# Redesigning a nanobody against a bacterial NAD(P)H-binding protein

Our target was an NAD(P)H-binding protein from Gammaproteobacteria, or possibly one domain of it. The site was a largely hydrophobic surface where a helix lies alongside beta strands and their loops.

The target sequence: MKRVLILGATGQIAQWVALDLGQHADVQQTLLLRNPRKLSGREPANAQVVIGDVLDKKLLRQVMVGQDIVYANLIGEDLDKQARAIIAAMQACGVHRLVFVLSLGADFGAP

The starting nanobody, numbered sequentially rather than by an antibody scheme: DVQLVESGGGLVQPGGSLRLSCAASESLSKYPFMAWYRQGPGEQRELVAVIIDGVAAQYADSVKGRFTISRDNAKNMVYLLMSNLRPEDTAVYYCNRLNKRPWGQGTQVTVSS

Folding the sequences together gives this model.
Amino acid sequence: MKRVLILGATGQIAQWVALDLGQHADVQQTLLLRNPRKLSGREPANAQVVIGDVLDKKLLRQVMVGQDIVYANLIGEDLDKQARAIIAAMQACGVHRLVFVLSLGADFGAP
Amino acid sequence: DVQLVESGGGLVQPGGSLRLSCAASESLSKYPFMAWYRQGPGEQRELVAVIIDGVAAQYADSVKGRFTISRDNAKNMVYLLMSNLRPEDTAVYYCNRLNKRPWGQGTQVTVSS
């Protein structure tokens, strides 16, 4: 059983990842999102939805416990702050695997 | 503002390798993102690789499997190991805090037979 924490689950790319992982019986997902309405009726059977913000340190640590891998779709203005919160929670819970995607909706590489 | 100085560029044949270095004027430990960009002749600057604190990296599709970003916070260094270089990789390479001023002068990489 592989346990996957998905952060930024309301993003379109993260939703595609969650749906793809939902086809795997050996996977258990936790989706941390701020607005559950974007997933209404679309949650994979192997997914637990947790409502909250990645910047909520207590909640982030709670959902991080026992996770094998973190998938983070990082978007918005507070990218550094989000990254620091994620890394701190991973360190506190002994999680060492992170895959991240910067949002495609913004041109993060352009000067 | 942190100053970033790129080095390690040069002329290399296709299929060759180079390691670029980026020296920072202050501690990098407070910057969770570090990145490499490149700018080819007549082109806009594009993101090549991003690293979060040394635990995770993302790469442009054009360099996946060939380039590796790393960082050493104790030495205030960021690296880009480039393998299997192609003429299309010819560019000035810049180290940066994920599109934040100021930009360094960059280091020229030229891949030519």

No experiment stands behind these structures or binding outcomes; all are predictions.

At the outset, the binder's CDR1 lay against the target helix carrying Asp80, Ala83 and Arg84, while CDR2 covered the target strand carrying Leu98, Phe100 and Leu102. The binder had a Leu98 of its own, in CDR3. Each round began from the best design so far, the current lead.

## Round 1: Gln58 to Asn

We begin in CDR2, where the binder's Gln58 rested against target Phe100 and hydrogen-bonded to the backbone of target Leu102. Mutating it to Asn left the nanobody a stronger predicted binder, and this became the current lead.

Asn58 still touched Phe100, but now bonded to that residue's backbone. An amide one carbon shorter probably met the strand at a more comfortable distance.

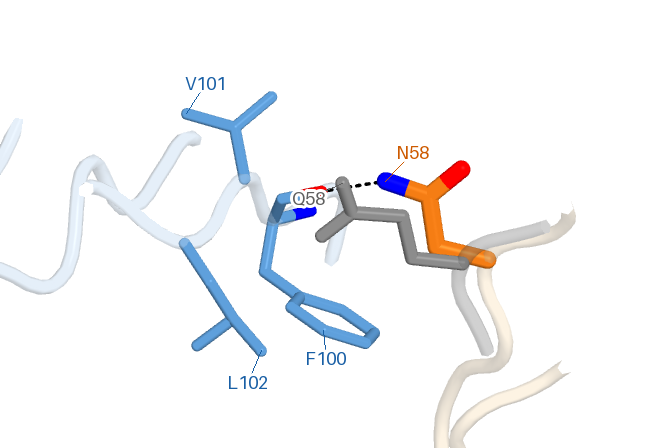
Gln58 to Asn, with the old side chain in gray, the new one in orange, and target Phe100, Val101 and Leu102 in blue. The close-ups each come from a single predicted structure, whose polar contacts are dashed; some don't hold up in repeat predictions, and the text doesn't count them.

## Round 2: Leu98 to Tyr

The binder's Leu98, which touched target Leu102, was next modeled as Tyr. This appeared to impair binding, so Leu stayed.

Tyr reached target Leu79 as well as Leu102, but binder Ala56 lost contact with the target's Leu98. The larger ring may have nudged CDR2 out of place.

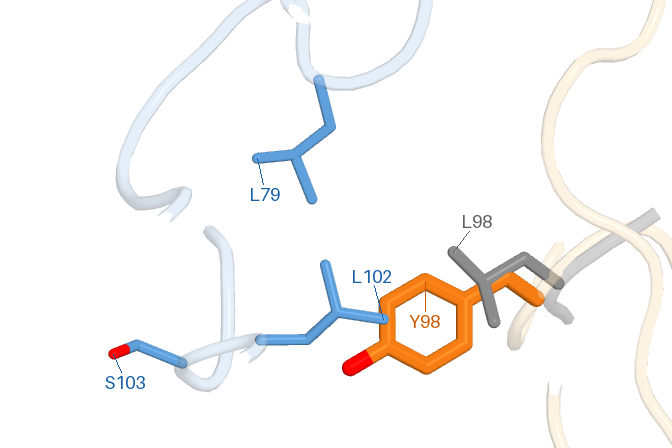
Binder Leu98 to Tyr, beside target Leu79, Leu102 and Ser103.

## Round 3: Phe33 to His

In CDR1, Phe33 sat among target Leu74, Leu79, Asp80, Ala83 and Leu102. With His in its place, the complex was predicted to be far less stable, and the mutation was dropped.

The variant could not be placed reliably on the target. A smaller, polar ring was presumably a poor match for a pocket lined with leucines.

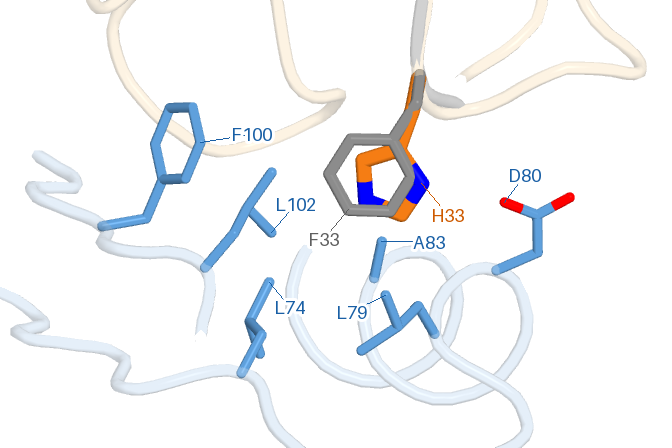
Phe33 to His, laid onto the earlier design's pose among target Leu74, Leu79, Asp80, Ala83, Phe100 and Leu102.

## Round 4: Asn58 to Ala

The binder's Asn58 both touched target Phe100 and bonded to its backbone. With Ala there, the computed affinity fell, and Asn was retained.

Ala kept the contact but could not make the hydrogen bond, which suggests that the bond contributed to the fit.

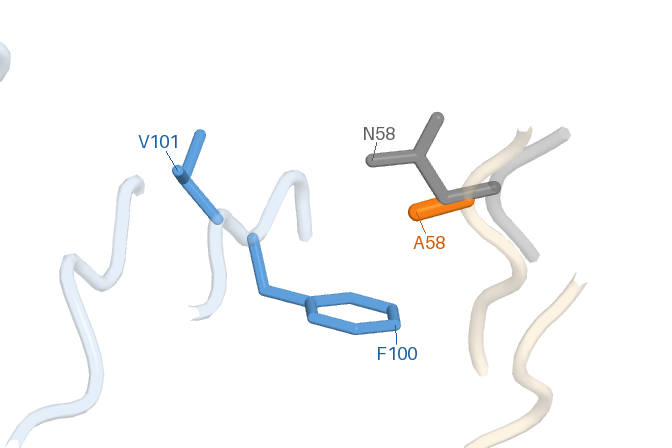
Asn58 to Ala, next to target Phe100 and Val101.

## Round 5: Asn58 to Ile

The same Asn, with its bond to target Phe100, was then exchanged for Ile. Checked in silico, this looked like a major downgrade and was discarded.

No dependable binding arrangement emerged. Like Ala, Ile lacks the amide, and its branched shape may also have crowded the strand.

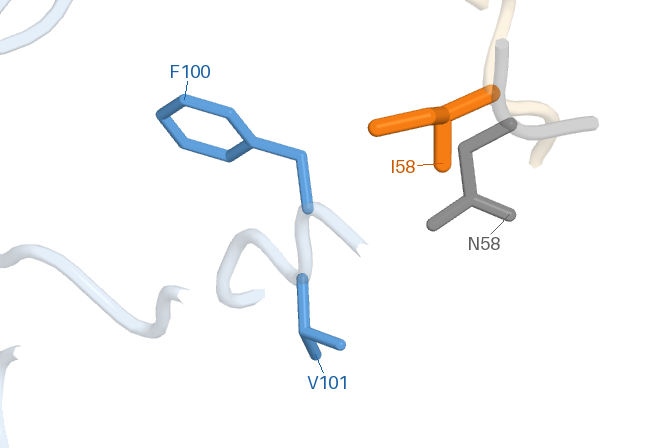
Asn58 to Ile, with target Phe100 and Val101.

## Round 6: Lys30 to Asp

Lys30, in CDR1, used its backbone to hydrogen-bond with target Arg84. Mutation to Asp left the nanobody about as good a binder in the prediction, so the current lead kept Lys.

Asp made the same bond. Reversing the charge probably mattered little because the interaction ran through the main chain.

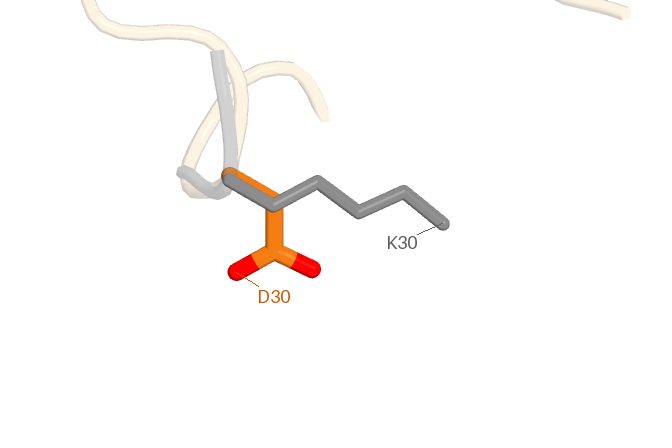
Lys30 to Asp, with no target residue near enough to draw.

## Round 7: Ala56 to Gln

Ala56, in CDR2, lay against the target's Leu98 and Phe100. What was modeled here was Gln, and it appeared to impair binding severely. Ala stayed.

There was no trustworthy pose to inspect, but a long polar side chain plausibly found neither room nor partners on that hydrophobic patch.

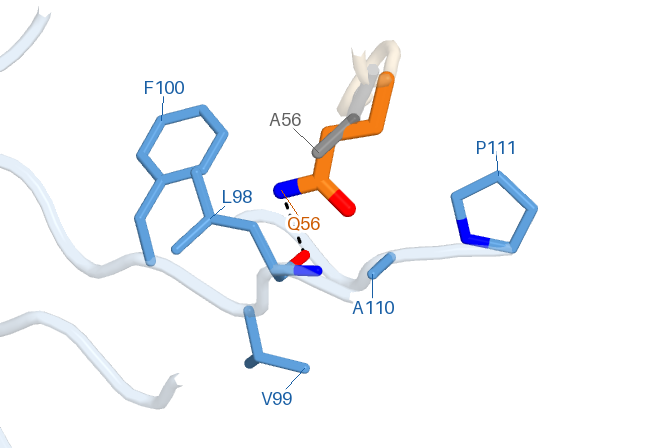
Ala56 to Gln, near target Leu98, Val99 and Phe100.

## Round 8: Lys30 to Asp, Asp53 to Gly, Val55 to Ile and Asn99 to Gly

These binder mutations came together. Lys30, bonded through its backbone to target Arg84, became Asp. In CDR2, Asp53, which grazed target Ile87, became Gly, and Val55, resting on target Leu98, became Ile. In CDR3, Asn99, which brushed target Phe108 and Gly109, became Gly. Once the binder acquired all four, the complex was predicted to be more stable, and the set was carried forward.

Asp30 kept the backbone bond, Gly53 still grazed Ile87, Ile55 met target Met90, and Gly99 had no lasting contact. Binder Ile52 gained target Ala83 and lost Ile87, while binder Phe33 lost target Asp80. The extra hydrophobic reach of Ile55 may have helped, as may the flexibility of the glycines, but no single mutation can be credited. Asp30 alone had made little difference.

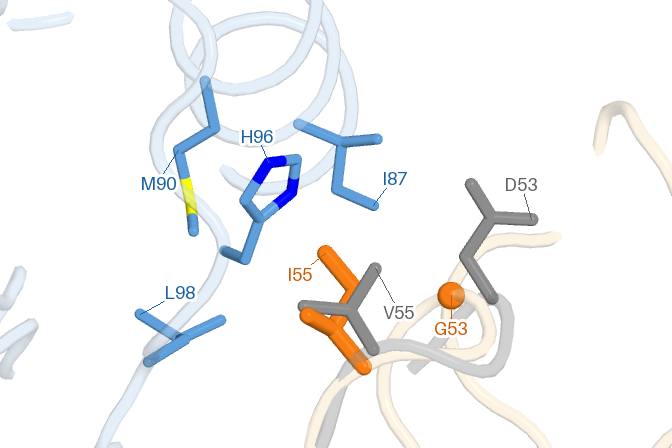
Val55 to Ile and Asp53 to Gly, with target Ile87, Met90, His96 and Leu98.

## Round 9: Tyr31 to Phe

Tyr31, in CDR1, had no persistent contact with the target. With Phe there, the predicted affinity stayed about where it was, and the current lead was unchanged.

Phe did not engage the target either, so the hydroxyl seemed dispensable. A new contact between binder Arg45 and target Pro111 brought no evident benefit.

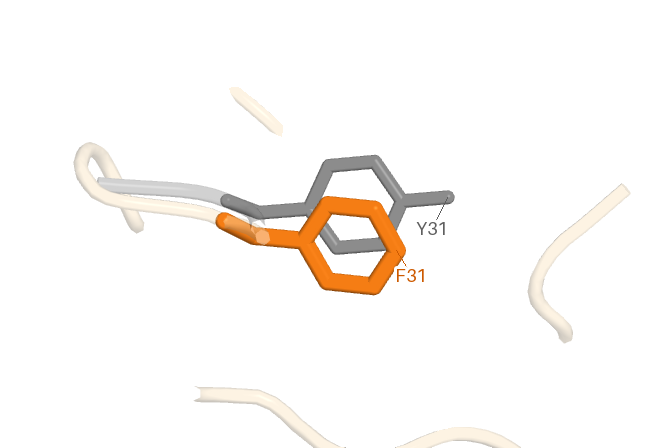
Tyr31 to Phe, with no target residue within drawing range.

## Round 10: Pro32 to Ala

Pro32, in CDR1, nestled against Asp80, Ala83 and Arg84 of the target helix. Checked computationally, Ala looked like a downgrade, and Pro remained.

Ala touched Ala83 and formed a backbone hydrogen bond with Asp80, and binder Phe33 regained Asp80. These apparently did not make up for the broader packing of the proline ring, or perhaps for its stiffening of the loop.

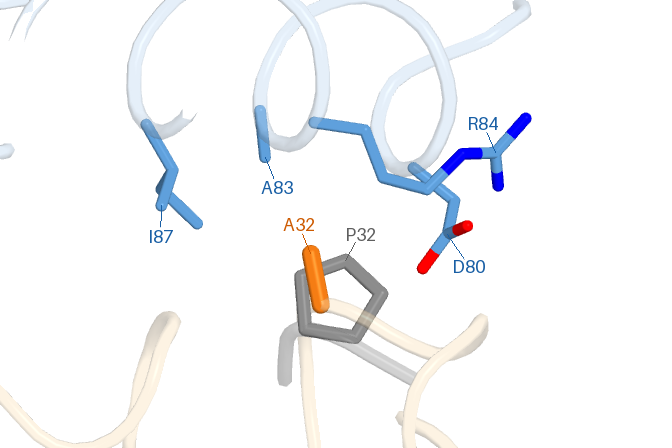
Pro32 to Ala, facing target Asp80, Ala83, Arg84 and Ile87.

## Round 11: Ala56 to Tyr

The binder's Ala56, seated on target Leu98 and Phe100, was now mutated to Tyr. That left a much weaker predicted binder, which was set aside.

Tyr touched target Met90 and Leu98, but not Phe100. Binder Ile55 lost Met90, and binder Ile52 traded target Leu98 for Ile87. The ring seemed to displace its neighbors, suggesting that space here was tight.

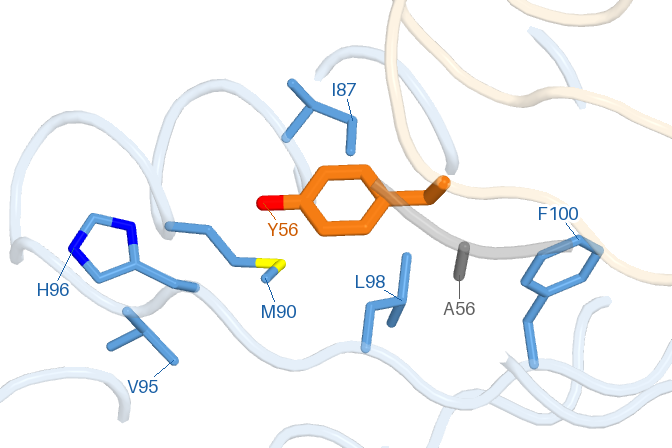
Ala56 to Tyr, among target Ile87, Met90, Leu98 and Phe100.

## Round 12: Pro32 to Tyr, Ala56 to Lys, Asn58 to Trp and Arg97 to Asn

Against the target helix, binder Pro32 became Tyr. Against the strand, binder Ala56 became Lys and the hydrogen-bonding Asn58 became Trp. In CDR3, Arg97, which formed a salt bridge with target Asp80, became Asn. Modeled together, these appeared to impair binding greatly, and none was kept.

The variant had no convincing placement on the target. Added bulk and the removal of polar partners could both have contributed, but the effects cannot be separated.

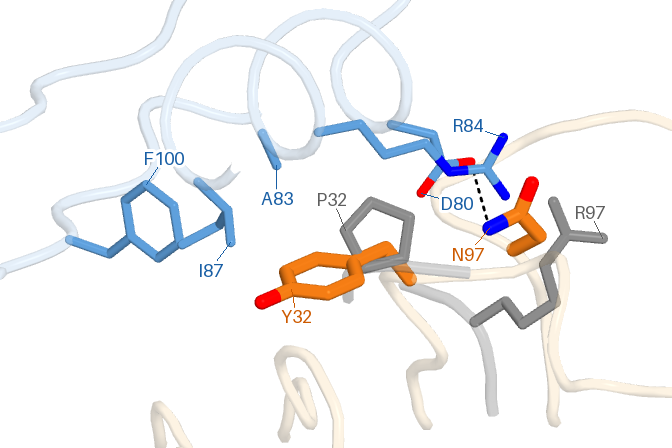
Pro32 to Tyr and Arg97 to Asn, with target Asp80, Ala83, Arg84, Ile87 and Phe100.

## Round 13: Leu98 to Phe

The binder's Leu98, still against target Leu102, was changed to Phe. The resulting complex was expected to be less stable, so Leu was kept.

Phe touched target Leu102, Leu104 and Phe108, and binder Phe33 picked up target Asp80. Those added contacts do not explain the decline, although the earlier Tyr result also suggests that an aromatic ring fitted less well than Leu.

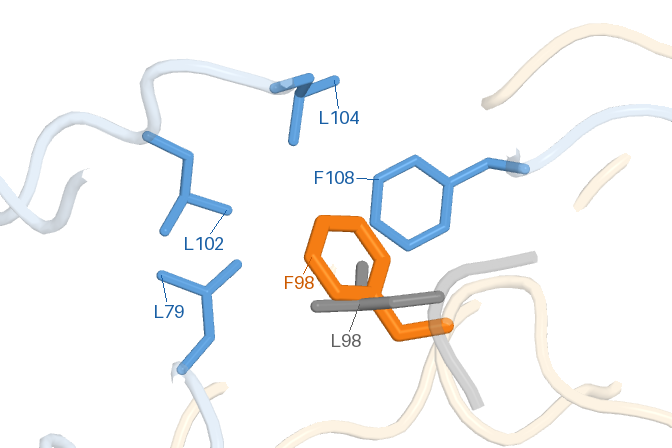
Binder Leu98 to Phe, beside target Leu79, Leu102, Leu104 and Phe108.

## Round 14: Gly54 to Asn

Gly54, in CDR2, made no consistent contact with the target. With Asn there, the computed affinity rose, and this variant became the current lead.

Asn54 also stayed clear of the target, but binder Ile52 recovered its contact with target Ile87. The benefit may have been indirect, through a change in the shape of the loop.

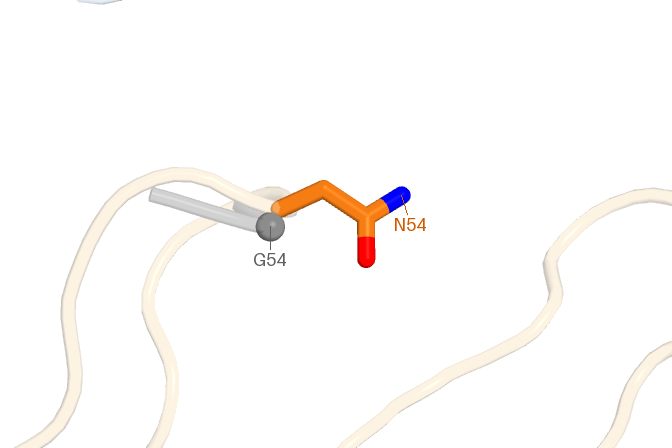
Gly54 to Asn, with no target residue close enough to appear.

## Round 15: Val50 to Asn

Val50, in CDR2, pressed against target Phe100 and Leu102. In silico, mutation to Asn looked like a steep downgrade, and Val stayed.

Asn held only Phe100, while binder Ile52 lost target Ile87 and binder Leu98 lost target Leu102. Burying an amide among hydrophobic side chains probably loosened the surrounding interface.

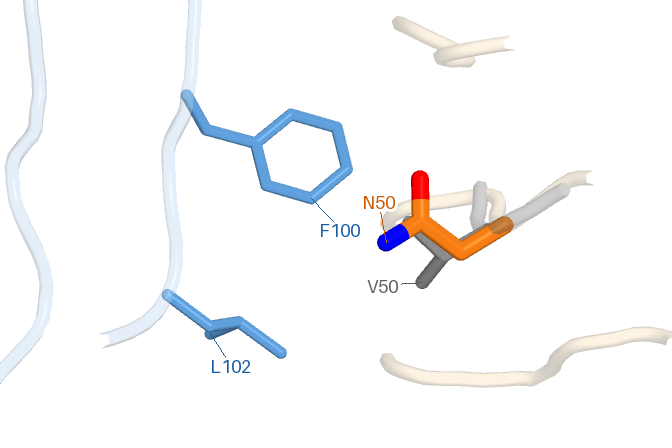
Val50 to Asn, against target Phe100 and Leu102.

## Round 16: Ala56 to Pro

Binder Ala56, on target Leu98 and Phe100, was mutated to Pro. This left the nanobody a far weaker binder by prediction, and it was not adopted.

No reliable pose was found. Pro is compact and nonpolar, but it restricts the backbone and removes its NH group, which may have distorted CDR2.

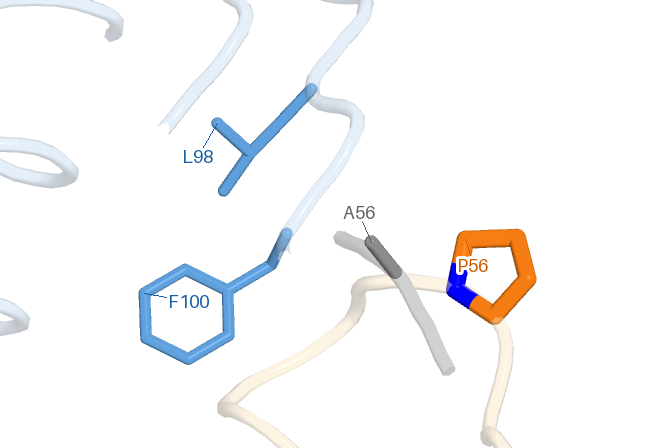
Ala56 to Pro, with target Leu98 and Phe100.

## The final design and what this target wants

The best design was the lead from round 14, carrying Lys30 to Asp, Asp53 to Gly, Gly54 to Asn, Val55 to Ile, Gln58 to Asn and Asn99 to Gly. Its predicted binding was far better than the starting nanobody's, with moderate confidence in the modeled interface.

Its sequence: DVQLVESGGGLVQPGGSLRLSCAASESLSDYPFMAWYRQGPGEQRELVAVIIGNIAANYADSVKGRFTISRDNAKNMVYLLMSNLRPEDTAVYYCNRLGKRPWGQGTQVTVSS

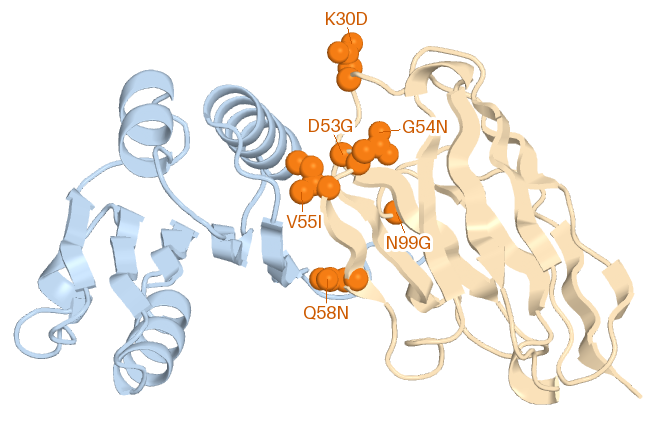
The whole final complex, with the target in pale blue, the binder in pale orange, and side chains that differ from the start as orange spheres.

So what did the predictions favor? At the center was a closely fitted hydrophobic surface: binder Pro32 on the target helix, Phe33 in the leucine-lined pocket, and Val50 over target Phe100 and Leu102. Binder Ile52 and Ile55 spanned helix and strand, although neither was varied alone. Binder position 56 favored a small Ala, position 98 favored Leu over aromatic rings, and position 58 favored a short amide that could bond to the target's backbone.

At the rim, binder Asp30 bonded through its backbone to target Arg84, and binder Lys100 formed a salt bridge with target Asp80, a contact whose value went untested. Binder positions 30 and 31 tolerated the changes tried, and Asn54 was favored even without a steady contact.

The predictions argued against polar replacements at binder positions 33 and 50, bulk or proline at 56, and giving up the ring at 32 or the amide at 58. Larger side chains that reached more of the target were not necessarily favored; the better guide seemed to be whether a residue fitted its own place and let its neighbors keep theirs.